Shaping a minibinder for a CHRD domain

The target is a CHRD domain-containing protein from Pseudomonadota.

Target sequence: MPPVQTLAVGSGTIDVAADGTVSGSVKTTGVDGMAAHIHHGAAGANGPVIIPLTKGDAGTWSVPAGAKLTPEQMKAYQAGELYVNVHSAANKGGEVRAQLKP

Starting binder: SLNIKRPVEVLFKRDPEAAMRVISTIALGTKDNEELLDLFDQVGEVFVVFKDESYFNQAFFLILDILNYRGAKRQAERLDRKYEAYKRRIRQ

Predicted complex (target, then binder):
């Protein structure tokens, strides 16, 4: 089980439509976020990047236009096996992580 | 290996988000870890021109995540050294 990382305040909504279309954004405060991604991985496990997020204003990271899950990734989403992770210089492996809830 | 520096420079001037999507698509589709390091060198040269550390960081962390997931620890360490060197040049 990977160790629990330092947590900062995070909020926002990532939505997955029935056809696999992904939309939405997350926002963090108290974190100097340098990149954010959606990954395929169960809680406590690390997995590959599937969707890099677009940097917006003031700690916001948005799903880019046209982002869509494959059928395999949709199954992972439905099983609670996708997560968003925000990376910082202090925590290059990720500082704020949350599983996406179907 | 692909030569993407000039096309990405041209696209970045017009539409930075589209340029980042091109970089991301290439990185996610690149199976050879040495080609990922070559891609990062080209990306680094682009962002030395534009002095844009924010987009450069996004490209770095994507490629780092790919290498780490693959267990490519030596290439990830080389990527980190390249990152620090390019970051210094971008900040000049």
């Amino acid at each position: 089980m990977p160790p629990v990382q330092t947590l900062a305040v995070g909020s926002g909504t990532i939505d997955v439509a029935a056809d696999g279309t992904v939309s939405g954004s997350v926002k963090t405060t108290g974190v100097d976020g340098m990149a954010a991604h959606i990954h395929h991985g169960a809680a406590g496990a690390n997995g590959p990047v599937i969707i890099p997020l677009t940097k917006g204003d003031a700690g916001t990271w948005s799903v880019p236009a046209g982002a869509k899950l494959t059928p395999e990734q949709m199954k992972a989403y439905q099983a609670g096996e996708l997560y968003v992770n925000v990376h910082s210089a202090a925590n290059k492996g990720g500082e704020v992580r949350a599983q996406l809830k179907p | 290996s692909l030569n993407i520096k000039r096309p990405v420079e041209v696209l970045f001037k017009r539409d930075p988000e589209a340029a980042m999507r091109v970089i991301s698509t290439i990185a996610l589709g690149t199976k050879d870890n040495e080609e990922l390091l070559d891609l990062f060198d080209q990306v680094g040269e682009v962002f030395v021109v534009f002095k844009d550390e924010s987009y450069f960081n996004q490209a770095f962390f994507l490629i780092l995540d790919i290498l780490n997931y693959r267990g490519a620890k030596r290439q990830a360490e080389r990527l980190d050294r390249k990152y620090e060197a390019y970051k210094r040049r971008i900040r000049q």

Every structure and binding effect described here is predicted by computation, not measured.

Step 1 makes the substitutions E17Q and D65L. Binder Glu17 rests against target Thr54, while binder Asp65 hydrogen-bonds to target His39 and touches Val49. Does this variant bind better than, worse than, or the same as the starting design?

Prediction: About the same, so the start remains the running best. Gln17 still meets target Thr54, and Leu65 lies against target Val49 and His87, perhaps offsetting the lost hydrogen bond.

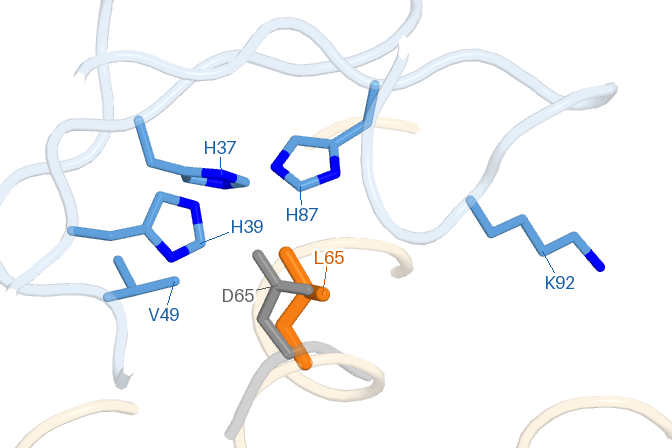
D65L near target His37, His39, Val49 and His87, with the old side chain gray, the new one orange and target residues blue. In every panel, a dashed line is a polar contact in that particular model; the discussion ignores those that don't recur across predictions.

Step 2 tries F61N and L62Y in helix 4. Binder Phe61 covers target Met34, Ala35, His87, Ser88 and Lys92, and binder Leu62 meets target Val49 and Pro52. What's the binding outcome?

Prediction: A large reduction, so neither is kept. Asn61 hydrogen-bonds to target His87 and the Lys92 backbone. Tyr62 retains target Val49 and Pro52, but binder Leu28 loses both. Lost aromatic packing, crowding by tyrosine, or both could be responsible.

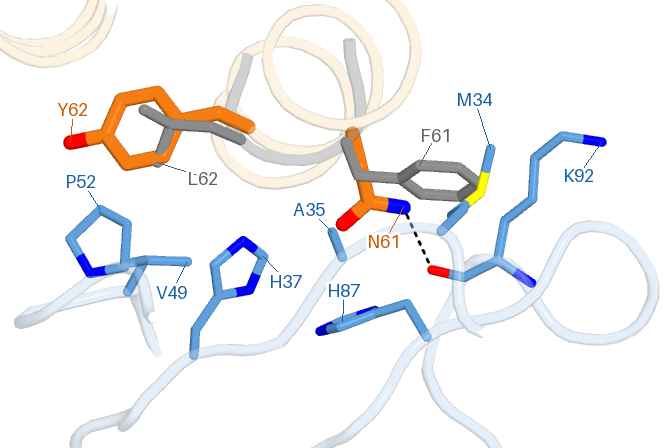
F61N and L62Y among target Met34, Ala35, Val49, Pro52 and His87.

Step 3 pairs L64K with Y69H. Binder Leu64 touches target Lys92, and binder Tyr69 lies along the target's Gly47 and Pro48. How does the variant stack up against the running best?

Prediction: Roughly level, and neither is kept. His69 holds the same loop, suggesting another ring can serve. Lys64 finds no steady partner, and target Lys92 parts from binder Phe61 and Asp80 at little apparent cost.

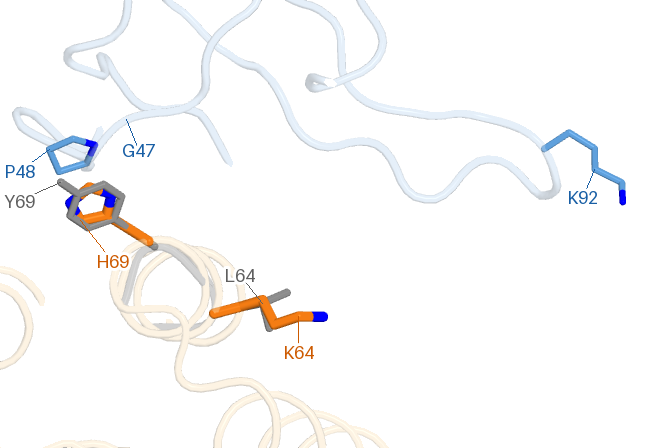
L64K and Y69H with target Gly47, Pro48 and Lys92.

Step 4, D80E, lengthens a helix 5 binder residue that forms a salt bridge with target Lys92. Is binding better, worse, or the same?

Prediction: About the same, so Asp80 stays. Glu80 only grazes the lysine, and binder Asp65 loses its hydrogen bond to target His39. Neither interaction seems decisive.

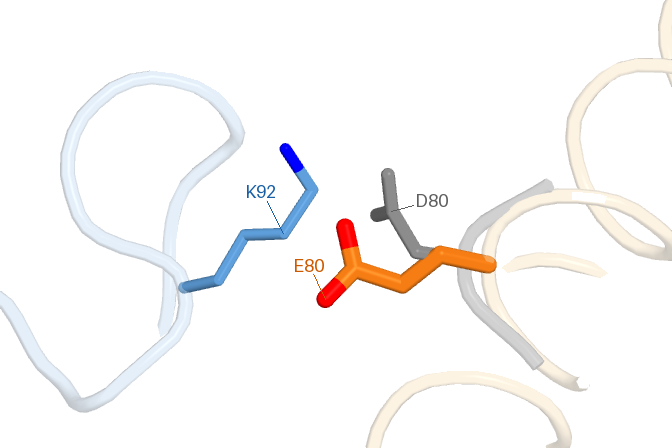
D80E beside target Lys92.

Step 5 is S54F. Binder Ser54, in helix 4, just brushes target Lys55. What does this do to binding?

Prediction: A large reduction, and serine stays. Phe54 presses against that lysine, and the contacts do not explain the loss. A bulky ring may be hard to accommodate here.

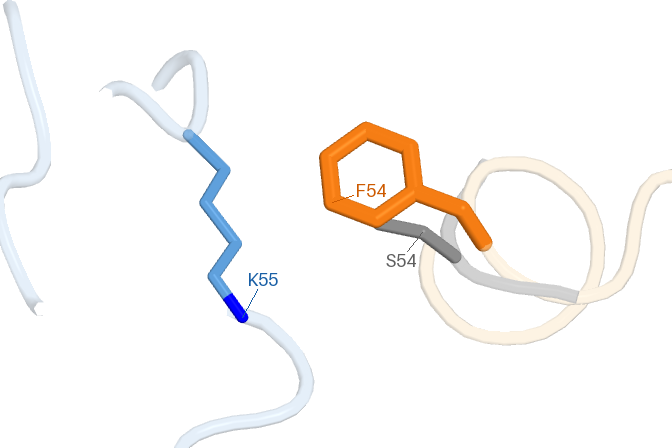
S54F beside target Lys55.

Step 6, L62M, replaces the binder leucine lying on target Val49 and Pro52. How does it compare with the running best?

Prediction: Behind it, so leucine stays. Met62 reaches only the proline, and binder Asp65 loses its bond to target His39. Branched leucine probably fills this nonpolar patch better than flexible methionine.

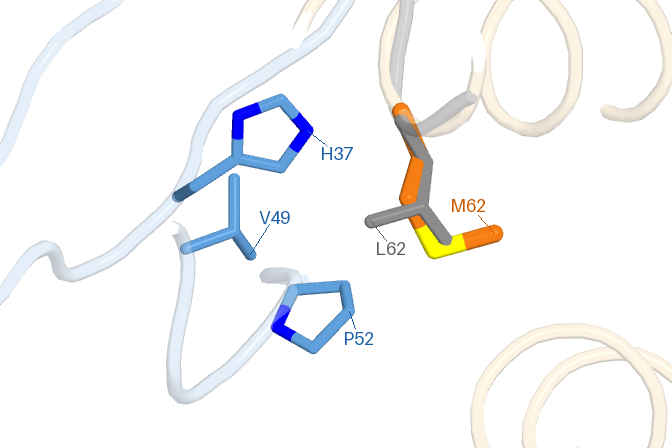
L62M with target His37, Val49 and Pro52.

Step 7, Q58S, shortens a binder side chain that leans on target Trp61. Is the variant better, worse, or the same at binding?

Prediction: Worse, and it is dropped. Ser58 only skims target Met34. Binder Asp65 gains target His37, while binder Glu17 loses target Thr54. Serine is probably too short to reach the tryptophan.

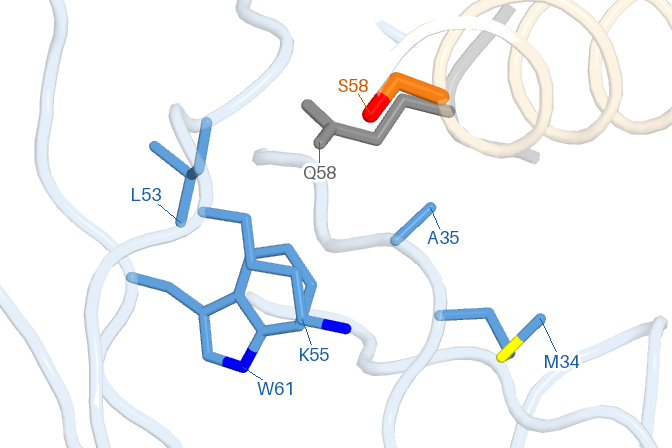
Q58S near target Met34, Ala35 and Trp61.

Step 8 combines N57S and F61Y. Binder Asn57 touches target Met34, beside the broad patch under binder Phe61. What's the binding outcome?

Prediction: No meaningful shift, so neither is kept. Ser57 makes only faint contact with the methionine, but Tyr61 retains all of phenylalanine's partners. The patch appears to accept either aromatic ring.

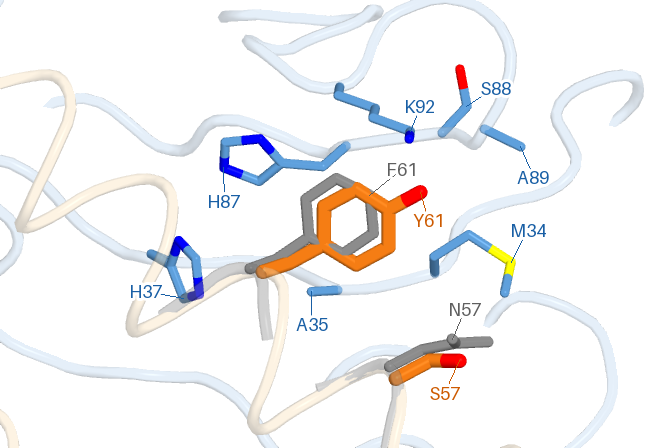
N57S and F61Y among target Met34, Ala35, His87, Ser88 and Lys92.

Step 9 makes N57V and Q58D, where the binder meets target Met34 and Trp61 respectively. How does this stack up against the running best?

Prediction: Far behind it, and both are dropped. Val57 holds the methionine, but Asp58 loses the tryptophan. Binder Glu17 and Leu28 also lose contacts, though binder Glu84 gains a salt bridge to target Lys92. As with serine, shortening position 58 may hurt, but valine could share the blame.

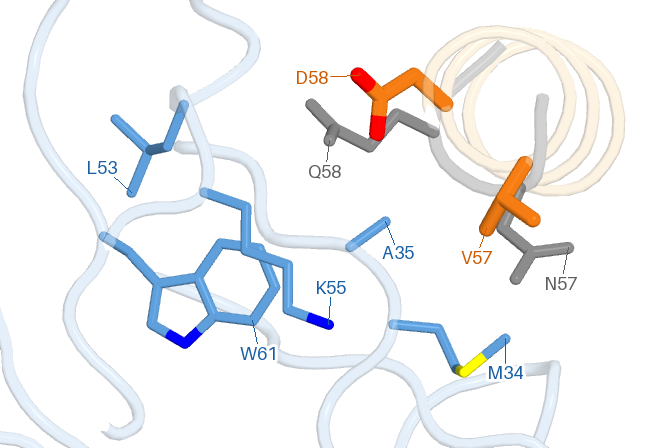
N57V and Q58D near target Met34, Lys55 and Trp61.

Step 10, D80L, removes the binder charge that pairs with target Lys92. Is binding better, worse, or the same?

Prediction: About the same, and it is not kept. Leu80 has no lasting target contact and binder Leu64 leaves the lysine, while binder Gln58 gains target Ala35. The salt bridge again looks dispensable.

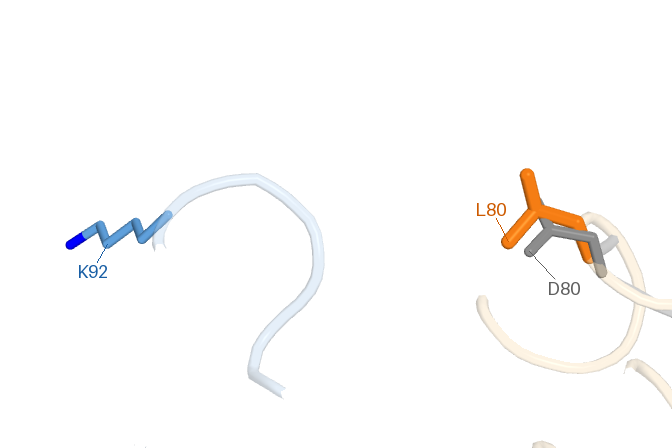
D80L with target Lys92.

Step 11 is S24M. Binder Ser24, in helix 2, scarcely reaches target Pro52. What happens to binding?

Prediction: No meaningful shift, so serine stays. Met24 settles against the proline while binder Glu17 loses target Thr54, changes that may cancel.

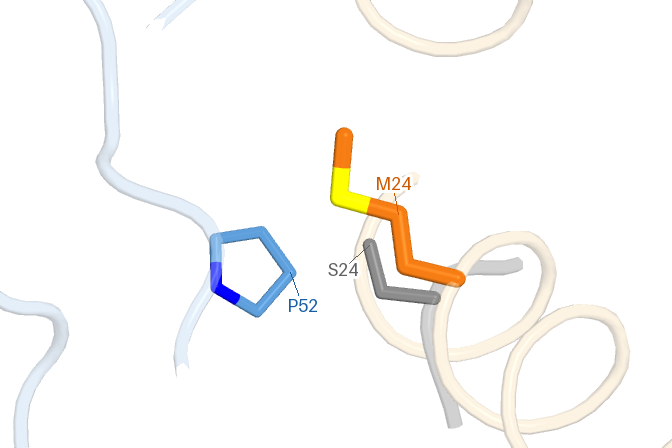
S24M beside target Pro52.

Step 12 joins F61Y and L62K. Binder Phe61 covers the patch around target Met34 and His87, and binder Leu62 covers target Val49 and Pro52. Where does the variant stand against the running best?

Prediction: Far behind it, and neither is kept. No reliable bound arrangement emerges, so contacts cannot be assigned. Since Tyr61 is tolerated in step 8, the likelier culprit is lysine's charge on a nonpolar surface.

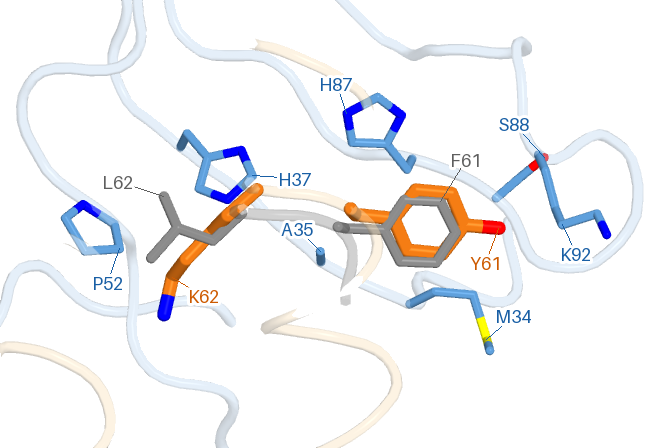
F61Y and L62K with target Met34, His37, Pro52 and His87.

Step 13 makes F56L and D80E. Binder Phe56, in helix 4, has no steady target contact, and binder Asp80 pairs with target Lys92. Is binding better, worse, or the same?

Prediction: Better, and both enter the running best. Leu56 also stays clear of the target, Glu80 grazes the lysine, and binder Ser24 now rests on target Pro52. D80E alone is neutral in step 4, which points to F56L or the combination. The helices may settle differently, but the contacts leave the cause unclear.

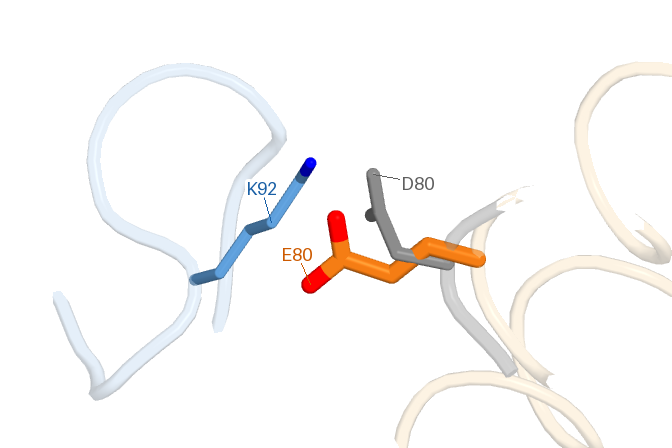
D80E near target Lys92.

Step 14 tries S24V and F61E. Binder Ser24 touches target Pro52, and binder Phe61 spans target Met34, Ala35, His87, Ser88 and Lys92. What's the binding outcome?

Prediction: A large reduction, so both are dropped. Val24 keeps the proline, but Glu61 loses target Ser88 and Lys92, and binder Leu28 lifts off target Val49 and Pro52. A carboxylate probably suits this site much less than a ring, though its effect is not isolated.

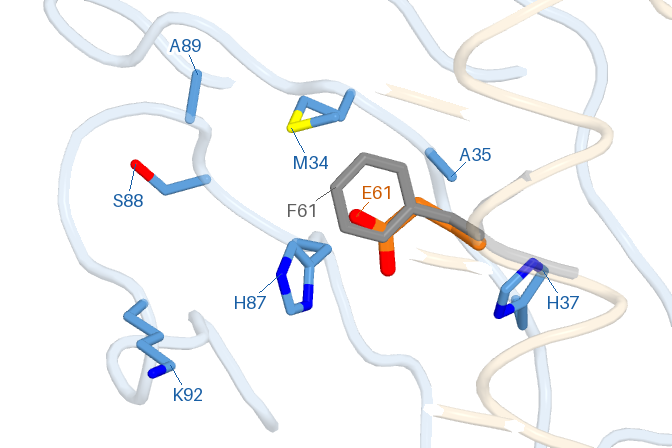
F61E among target Met34, Ala35, His87, Ser88 and Lys92.

Step 15 pairs N57I with Y69F. Binder Asn57 meets target Met34, and binder Tyr69 meets target Gly47 and Pro48. How does this compare with the running best?

Prediction: Behind it, and neither is kept. Both new residues retain those partners, but binder Gln58 loses target Trp61. Branched isoleucine may disturb its neighbour, or the tyrosine hydroxyl may matter.

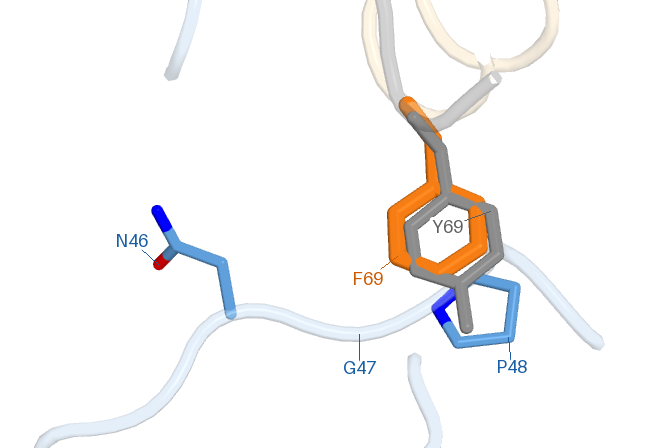
Y69F beside target Asn46, Gly47 and Pro48.

Step 16 makes R70H and R81A, replacing binder arginines in helices 4 and 5 that lack steady target contacts. Is binding better, worse, or the same?

Prediction: About the same, so both arginines stay. Neither replacement engages the target, which may explain the indifference, although some contacts elsewhere lapse, including binder Asp65's bond to target His39.

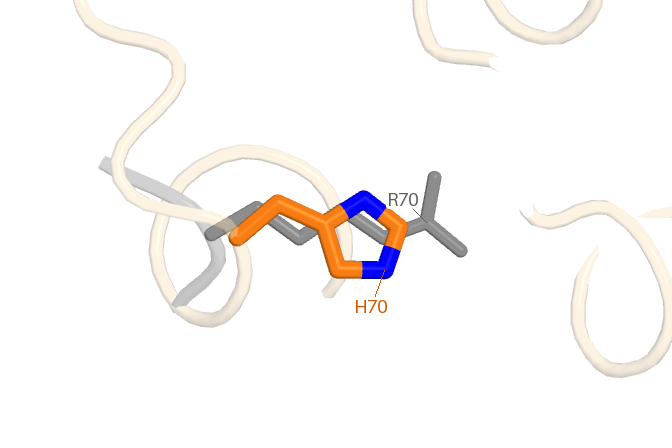
R70H, with no target residue close enough to draw.

Step 17 is M20R. Binder Met20, in helix 2, makes no lasting contact with the target. What's the effect on binding?

Prediction: An improvement, and M20R joins the running best. Arg20 lightly brushes target Pro52, Leu53, Thr54 and Pro64. Binder Glu17 gains a hydrogen bond to target Thr54, and binder Leu62 reaches target His37. The long, charged side chain may help position Glu17, a helical turn away.

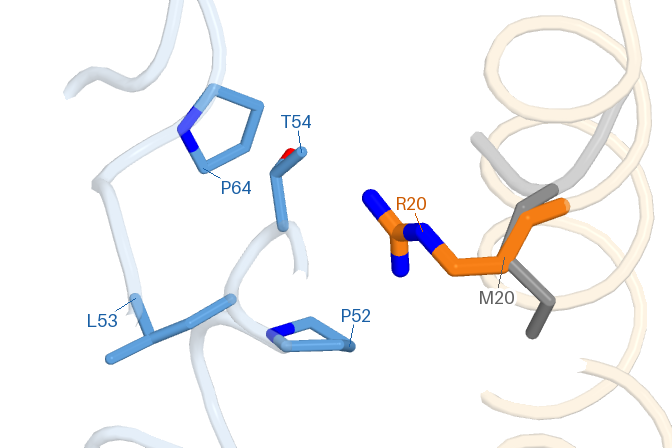
M20R near target Pro52, Leu53, Thr54 and Pro64.

Step 18 makes V49K and Q75E. The binder's own Val49, in helix 3, and Gln75, in helix 5, have no steady target partners. How does the variant stack up against the running best?

Prediction: Roughly level, and neither is kept. Both new charges remain off the interface, probably too distant to matter.

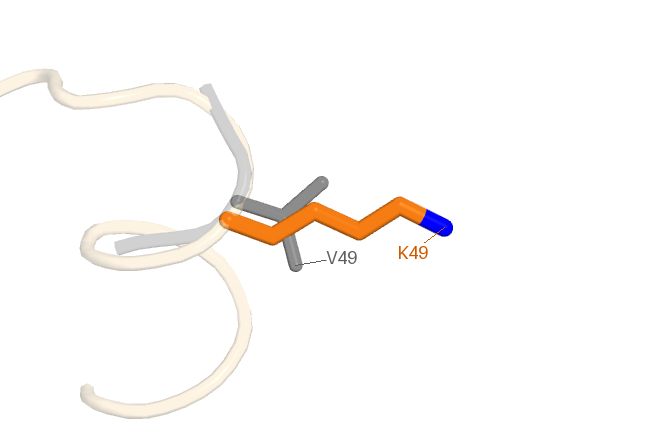
Binder V49K, with no target residue near enough to show.

Step 19 combines R20K and F61A. Binder Arg20 skims target Pro52, Leu53, Thr54 and Pro64, while binder Phe61 covers target Met34, Ala35, His87 and Lys92. Is binding better, worse, or the same?

Prediction: Much worse, so both are dropped. Lys20 brushes target Leu53 through Lys55, and Ala61 hardly reaches target Ala35 and His37. Hydrogen bonds from binder Glu17 to target Thr54 and binder Asp65 to target His37 disappear. Losing the ring is the likeliest cause, though lysine may contribute.

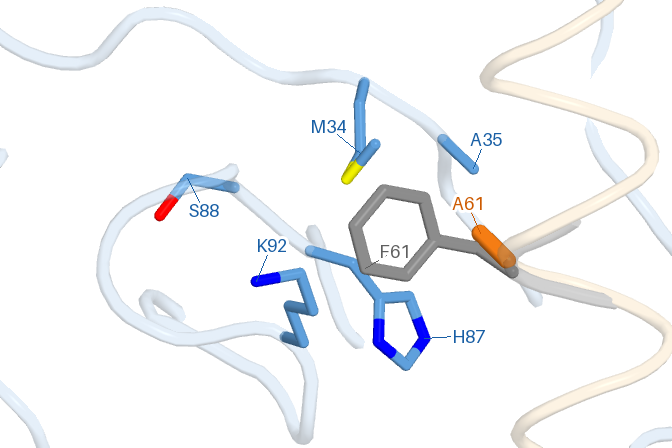
F61A among target Met34, Ala35, His87, Ser88 and Lys92.

The overall best design carries M20R, F56L and D80E, and is predicted to bind far better than the start.

Final binder: SLNIKRPVEVLFKRDPEAARRVISTIALGTKDNEELLDLFDQVGEVFVVFKDESYLNQAFFLILDILNYRGAKRQAERLERKYEAYKRRIRQ

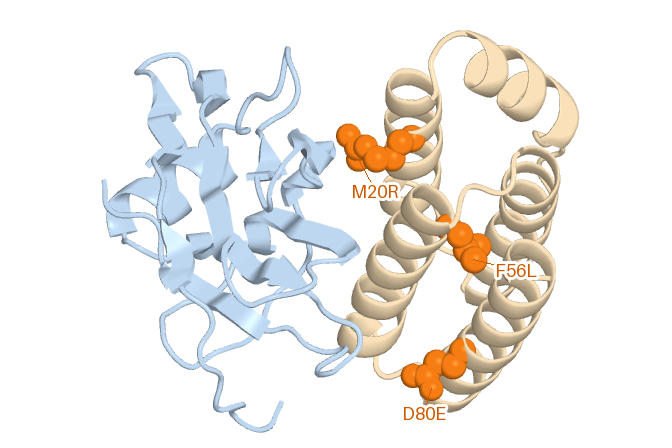
The final complex, with the target pale blue, the binder pale orange and side chains that differ from the start as orange spheres.

The predictions favor an interface built around binder helix 4. Position 61 suits an aromatic ring, phenylalanine or tyrosine, over target Met34, Ala35 and His87. Every variant with a small, polar or charged replacement for that ring fares far worse, though each carries a second substitution. Position 62 favors leucine, which shares target Val49 and Pro52 with binder Leu28. Methionine there falls behind, and variants with tyrosine or lysine fall far behind.

Around this core, the predictions favor a small residue over phenylalanine at binder position 54, glutamine over shorter side chains at 58, and a ring such as tyrosine or histidine at 69 against target Gly47 and Pro48. Valine and isoleucine at 57 deserve caution, as both appear only in losing pairs. In the confidently modelled final interface, binder Asp65 hydrogen-bonds to target His37, His39 and His87, and binder Glu80 forms a salt bridge with target Lys92, yet each position tolerates leucine in the starting design.

The predicted gains come from the margins: arginine at binder position 20 near target Thr54, and leucine at 56 together with glutamate at 80. Overall, the predictions favor adjusting these edges while keeping charge out of positions 61 and 62 and preserving their close nonpolar fit.